# Minibinder designs against carboxymuconolactone decarboxylase

The target was carboxymuconolactone decarboxylase from Pseudomonadota.

Target sequence: MQRFNLQTIETAPEKSKPTLKALEERFGFLPNAIATMANNPVLLNGFVGIFGSFHGGSFDEIEKQVLLLTNAVAIKCPWTVAAHSTFAIEDGIAESEVKAIRAGRLPKDPKYAALSALTKALIENKGNVTDADIDKFISAGYSKAQILEVVAGVGVSTVAATTANMAGTPIDDRFQAQAWSPASAIAA

Starting binder sequence: MTRKEHFKKGKAEAKAEVAKLKKKYGVDTFEDLLNAANPDDREALLIDFYTVGMVGGVTYEDFD

Predicted structure:
């Protein structure tokens, strides 16, 4: 059940309105998870700040989507999986790679696989990764500093996924083609 | 309008808003603007910066 109203620029708390206006201008629409977060401007504004910083980091567009989709699957969040699957396909990630990640598997590309593996290890183990997990990531060509950038991505993705799962945020119509559930991942 | 076209338009609109504030404060760079701006204008600048970042990555130089 949906626990929070999907806010609009007109209905949102005053401190959420500037951010919602700016996001609609940049994004062309307000995703339902954003409309959910807007019920509390501390959550909305904090999320946008962290997400903006993560997107401005060192990872390319494909790497960012691999990370975000991996985390969404690990948290078992239908909303974030549907959204990031949609964006990943639009950004040119092969549908076979998207299907692999949605099934809980690693991508075939060795560098994307290393990124996906560290992401999964971080969220599943609540940060308590092993030296082997770290060594595999570095051996794939990533820097030590990029480990913390993965932590930033895991963090921001977890904010969105926790919100959407807790609030029962409905899947946006534009994401329905990529609908997903934890049960469908097991059956696949 | 495609998602990429929306991002490009949204980024251009944010740059125009930042340019208005650069003129108000008489500065040429985004970094100098952040340093000179009053708290309300600084909040608006950070909203512009991070919301553009959400759609495709951003640097300070994008707003210079």

All structures were computed, and each change in binding reflects a prediction model's assessment of the interface, not a measurement.

## E13→V

The swap E13→V was predicted to leave binding about the same. It replaced an acid in the binder's first helix with a small hydrophobic side chain. Neither version had a reliable pose on the target, so no contacts could be compared, and E13 stayed.

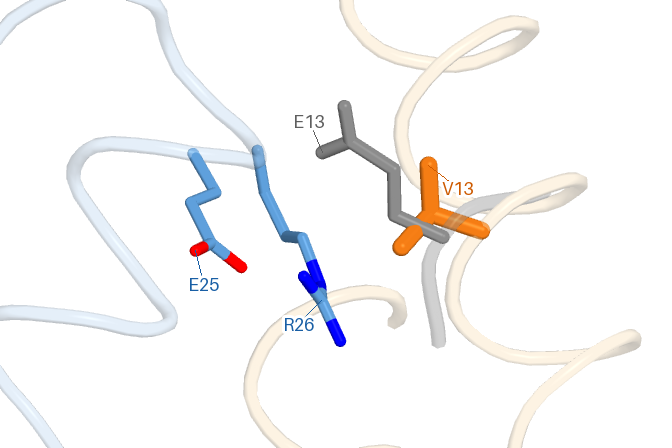
Binder swap E13→V near target E25 and R26, with the old side chain gray, the new one orange and target residues blue. Here and below, any dashes link polar atoms that lie close in one sampled model; a bond that most other predictions lack is treated as absent in the text.

## Y50→E

Predicted binding hardly moved with Y50→E. An acid took the place of an aromatic ring in the binder's third helix, but placement on the target remained uncertain. The starting sequence remained the parent.

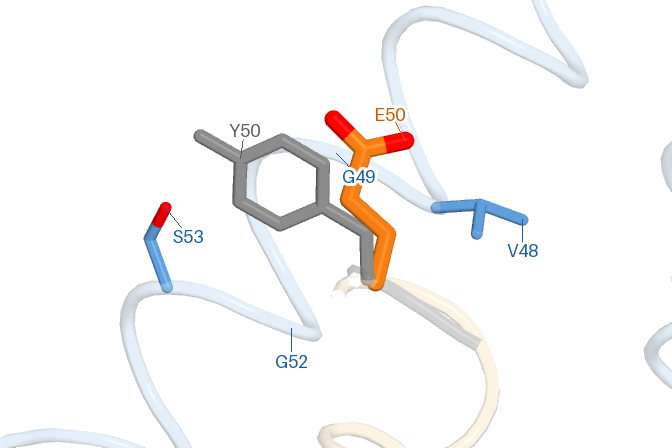
Binder swap Y50→E with target V48, G49, G52 and S53.

## R3→H

R3→H was predicted to impair binding and was dropped. Histidine is shorter than arginine and mostly uncharged, but without a dependable pose for either version, contacts could not explain the loss.

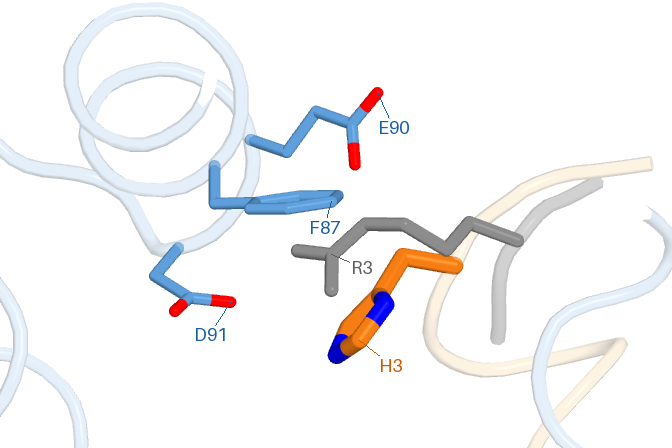
Binder swap R3→H with target F87, E90 and D91.

## H6→R

H6→R was predicted to improve binding, and this design became the parent sequence. The binder now had a well-defined pose, in which R6 on its first helix hydrogen-bonded to the backbone of target F27 and lay against F27 and G28. Arginine's reach probably helped it meet the end of this target helix.

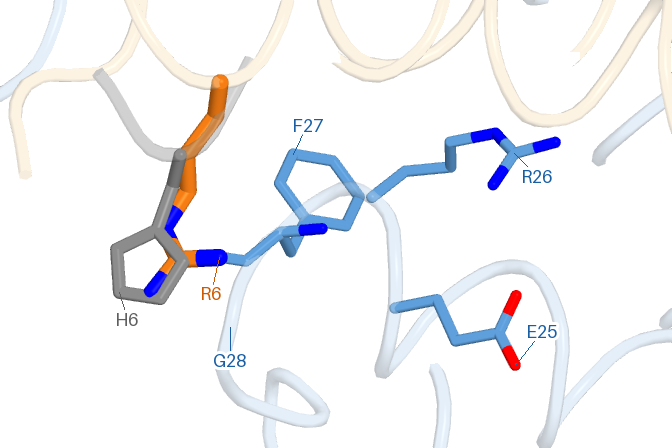
Binder swap H6→R with target E25, R26, F27 and G28.

## D48→S

D48→S made little difference to predicted binding and was not kept. In the binder's third helix, D48 had formed a salt bridge with target R26, and serine replaced it with a hydrogen bond. A small polar partner apparently sufficed.

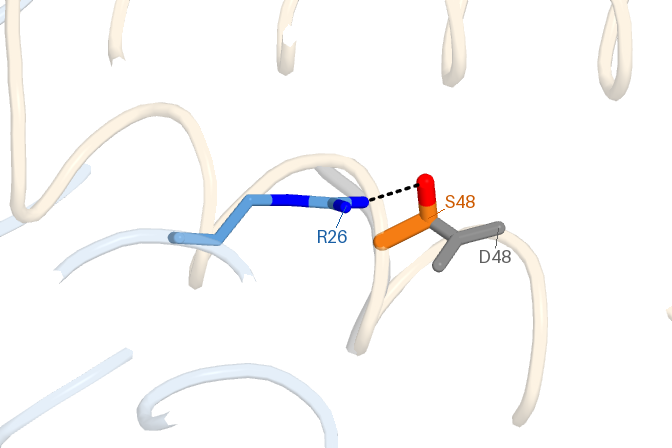
Binder swap D48→S with target R26.

## L46→E + Y50→F + V55→M

Together, L46→E + Y50→F + V55→M left predicted binding essentially unchanged. Binder position 46 had no lasting contact either way. Binder F50 kept tyrosine's packing against target V48 and G49 but lost G52, while M55 touched target R26 and F27 as valine had. Binder G53 also lost its backbone hydrogen bond to target H55. None of the swaps was retained.

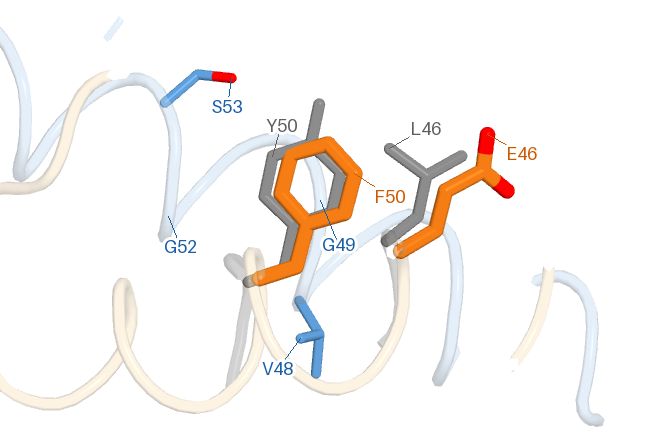
Binder swaps Y50→F and L46→E with target V48, G49, G52 and S53.

## A14→M

An improvement in binding was predicted for A14→M, which joined the parent sequence. The contacts did not account for it. Both side chains, on the first helix, only grazed target R26, and the binder lost both R6's hydrogen bond and M54's packing with target F27.

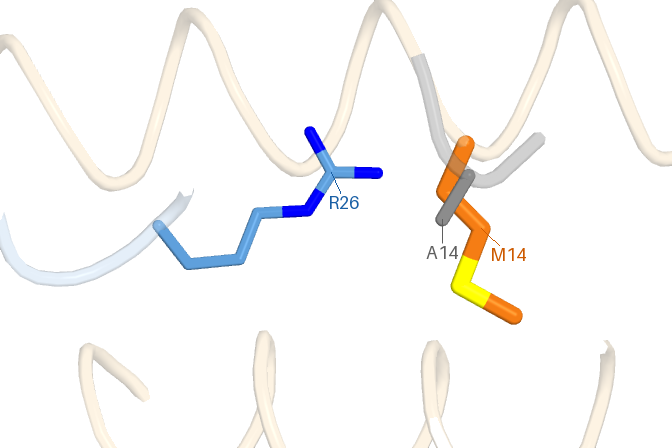
Binder swap A14→M with target R26.

## Y50→F

On its own, Y50→F was predicted to have little effect on binding. Both rings rested on target V48, G49 and G52, suggesting that the hydroxyl added little in this pose. The parent kept Y50.

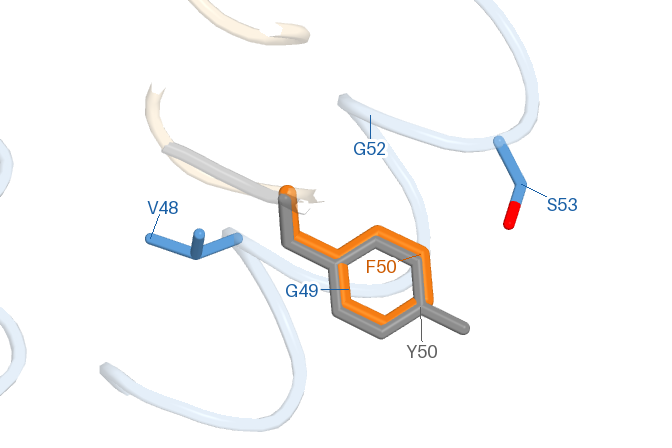
Binder swap Y50→F with target V48, G49, G52 and S53.

## R3→V + R6→F + G57→Q

The design R3→V + R6→F + G57→Q was predicted to impair binding severely and was discarded. In the parent, R3 had packed against target F87 and formed salt bridges with E90 and D91. Binder R6 had lain on target F27 and G28, and the loop residue G57 had brushed target H55, G56, E61 and K64. The variant had no reliable pose. Removing the arginines was a plausible cause, though the loop swap could also have mattered.

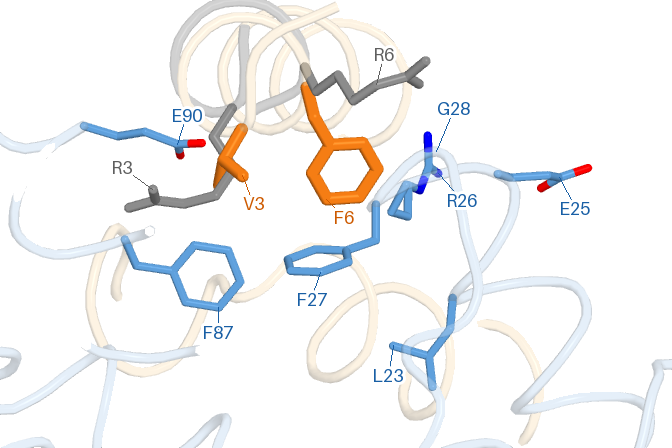
Binder swaps R3→V and R6→F, with the variant laid onto the earlier design's pose, beside target L23, E25, R26, F27, G28, F87 and E90.

## I47→L

Binding was predicted to hold steady with I47→L. Leucine in the third helix kept isoleucine's contact with target P18 and added T19, while binder R3 gained a hydrogen bond to the backbone of target F87. Either hydrophobic shape seemed to fit, and I47 stayed.

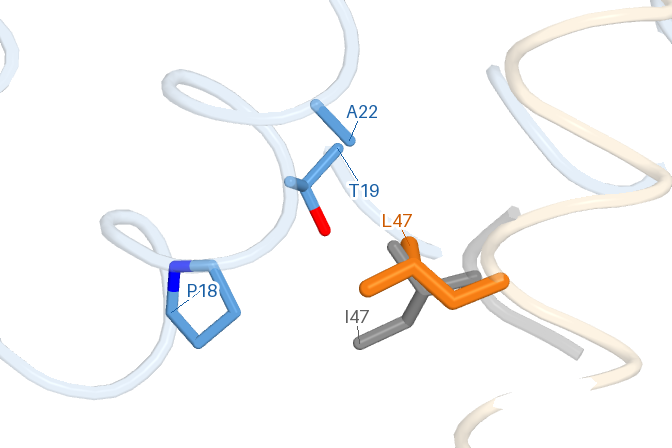
Binder swap I47→L with target P18, T19 and A22.

## G53→A

G53→A was predicted to impair binding, so the parent kept glycine. Alanine preserved the backbone hydrogen bond to target H55 and added packing against target G52, and binder R6 and M54 regained their lost contacts with target F27. These gains did not explain the outcome, although a methyl group may have crowded the close approach of the two helices.

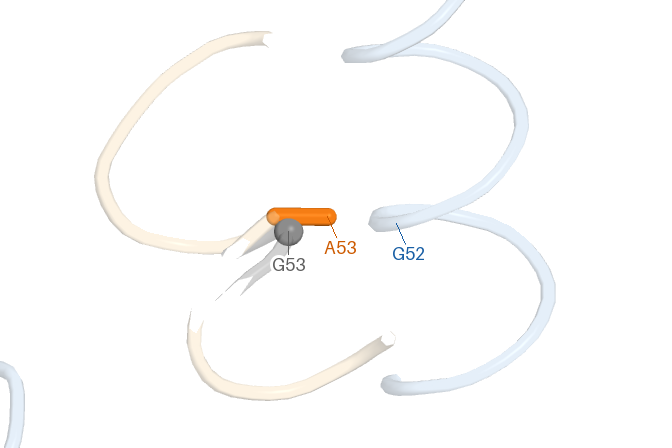
Binder swap G53→A with target G52.

## D48→W

A large impairment of binding was predicted for D48→W, and it was set aside. Tryptophan made only glancing contact with target R26, and the salt bridges to R26 from binder D48 and E13 both vanished. Since serine had been tolerated, the likely problem was a bulky ring disturbing this polar site, more than the missing charge alone.

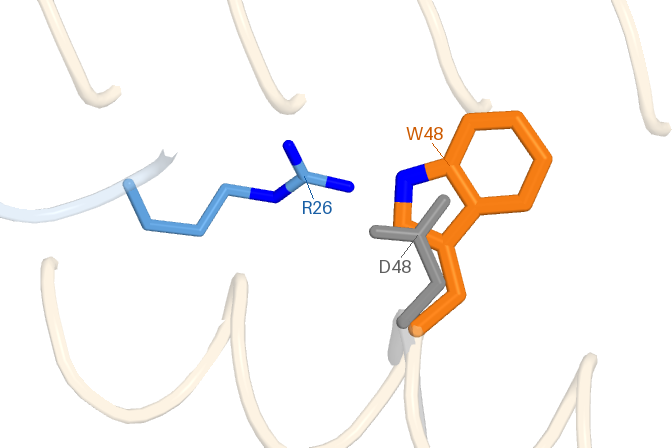
Binder swap D48→W with target R26.

## Y50→L + T51→M + V55→T

Y50→L + T51→M + V55→T was predicted to impair binding sharply, leaving the parent in place. Binder Y50 had covered target V48, G49 and G52, T51 had sat against A22 and L23, and V55 against R26 and F27. With all three changed, the pose became uncertain. The third helix's packing face was probably disrupted, but no single swap could be blamed.

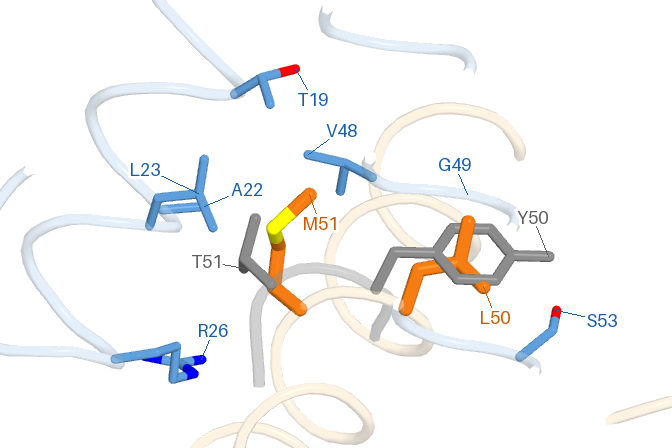
Binder swaps T51→M and Y50→L with target T19, A22, L23, R26, V48, G49 and S53.

## L46→E

L46→E alone was predicted to be about neutral for binding and was not adopted. Neither side chain held a contact with the target, which probably explained why a charge was tolerated.

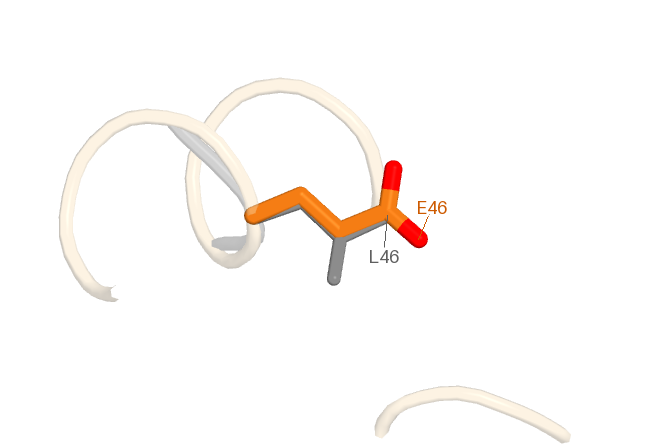
Binder swap L46→E, with no target residue near enough to be drawn.

## F7→L + Y50→F + V55→M

F7→L + Y50→F + V55→M was predicted to improve binding greatly and became the parent sequence. The pose shifted. Where binder Y50 had rested on target V48, G49 and G52, F50 nestled among T19, L23, I34, F47, V48 and F51, a largely hydrophobic pocket suited to a ring with no hydroxyl. Binder M55 kept valine's contacts with target R26 and F27, and position 7 had no persistent contact before or after.

Binder R6 and D48 gained hydrogen bonds involving the backbone at target R26 and at D48, respectively, both linking them to R26, and binder I47 settled against target T19. Binder R6 lost its contact with target G28, G53 its bond to H55, and M54 its packing on V48.

Y50→F had been neutral alone, and also with V55→M and L46→E in an earlier parent. The gain therefore seemed to depend on context, perhaps with F7→L altering the binder's internal packing, but no swap could be credited individually.

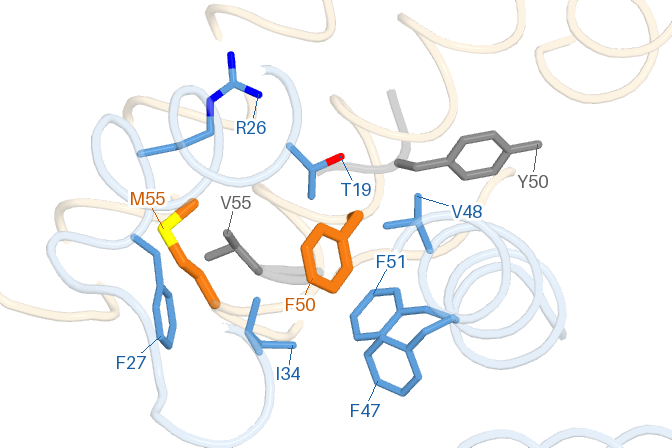
Binder swaps Y50→F and V55→M with target T19, R26, F27, I34, F47, V48 and F51.

## G10→P

With G10→P, binding was predicted to be heavily impaired, and the swap was rejected. Glycine had only skimmed target R26, yet the proline variant had no dependable pose. Proline lacks a backbone amide hydrogen and probably distorted the first helix, which carried binder R3, R6 and E13.

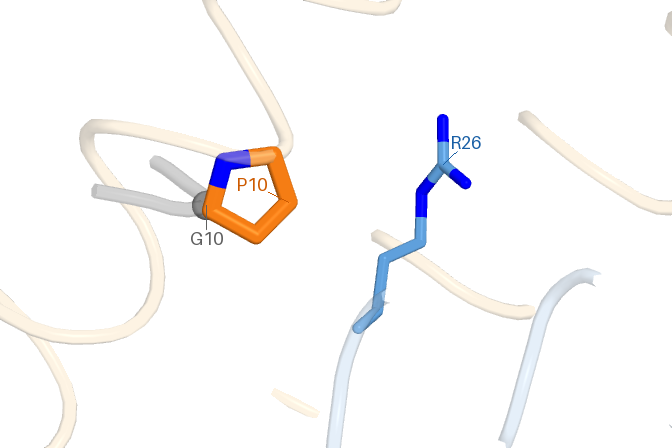
Binder swap G10→P with target R26.

## K20→E + A44→E + L46→E

K20→E + A44→E + L46→E was predicted to impair binding strongly and was not carried forward. Binder L46 had lightly touched target V48, while positions 20 and 44 had no stable contacts, and none of the glutamates made any. The pose nevertheless moved. Binder I47 left target T19, D48 lost its backbone hydrogen bond with target R26, and F49 left target G52. Binder F50 regained target G49 and G52, and R6 bonded to the backbone of target F27, recalling the earlier pose. The added negative charge may have unsettled the newer arrangement, though the swaps' shares could not be separated.

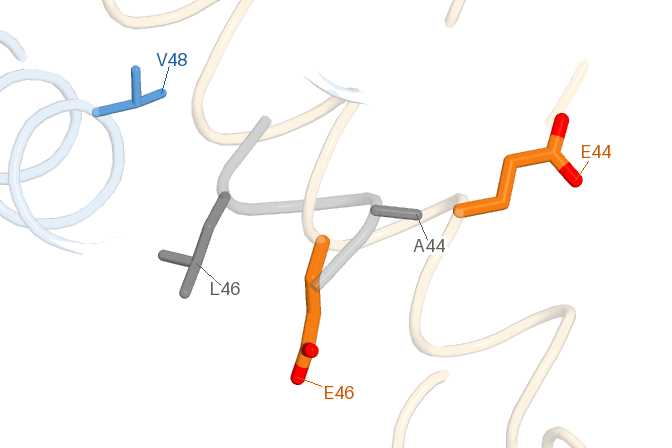
Binder swaps L46→E and A44→E with target V48.

## The final design

The best design carried H6→R + F7→L + A14→M + Y50→F + V55→M. It was predicted to bind far better than the starting sequence, with a confidently modelled interface.

Final binder sequence: MTRKERLKKGKAEMKAEVAKLKKKYGVDTFEDLLNAANPDDREALLIDFFTVGMMGGVTYEDFD

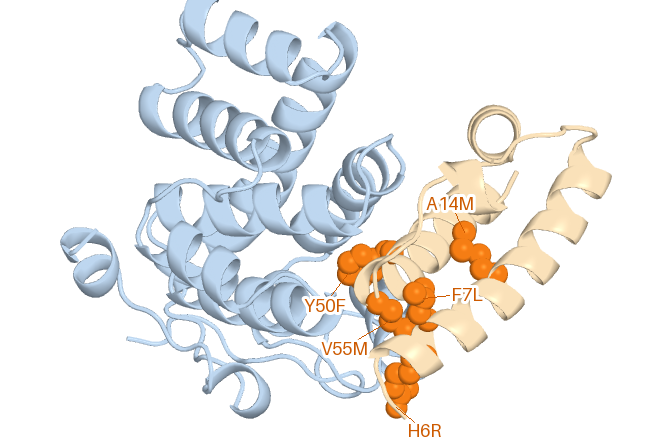
The whole final complex, with the target pale blue, the binder pale orange and side chains that differ from the start shown as orange spheres.

## What the predictions favored

The predictions favored a hydrophobic face on the binder's third helix. At its center, F50 filled the pocket lined by target T19, L23, I34, F47, V48 and F51. Around it, binder I47 met target T19, T51 met A22 and L23, M54 met L23, F27 and F51, and M55 met R26 and F27. Binder F49 covered target G52, H55 and G56.

Target R26 was the polar hub, forming salt bridges with binder E13 and D48 and a hydrogen bond with T51, and packing against V52. A small polar side chain suited binder position 48. Arginine was favored at position 6, reaching the backbone of target R26, and at position 3, meeting target F87, E90 and D91. In the binder's closing loop, G57 and V58 used their backbones to bond to target E61 and K64, and Y60 bonded to and packed on target G52 and G56.

The predictions disfavored histidine at binder position 3, proline at 10, tryptophan at 48 and, in the earlier pose, alanine at 53. They also disfavored, as groups, acids at 20, 44 and 46, the swaps that removed both arginines along with G57, and Y50→L + T51→M + V55→T. Extra contacts alone did not ensure better predicted binding, and a swap that was neutral by itself could still belong to a much better combination.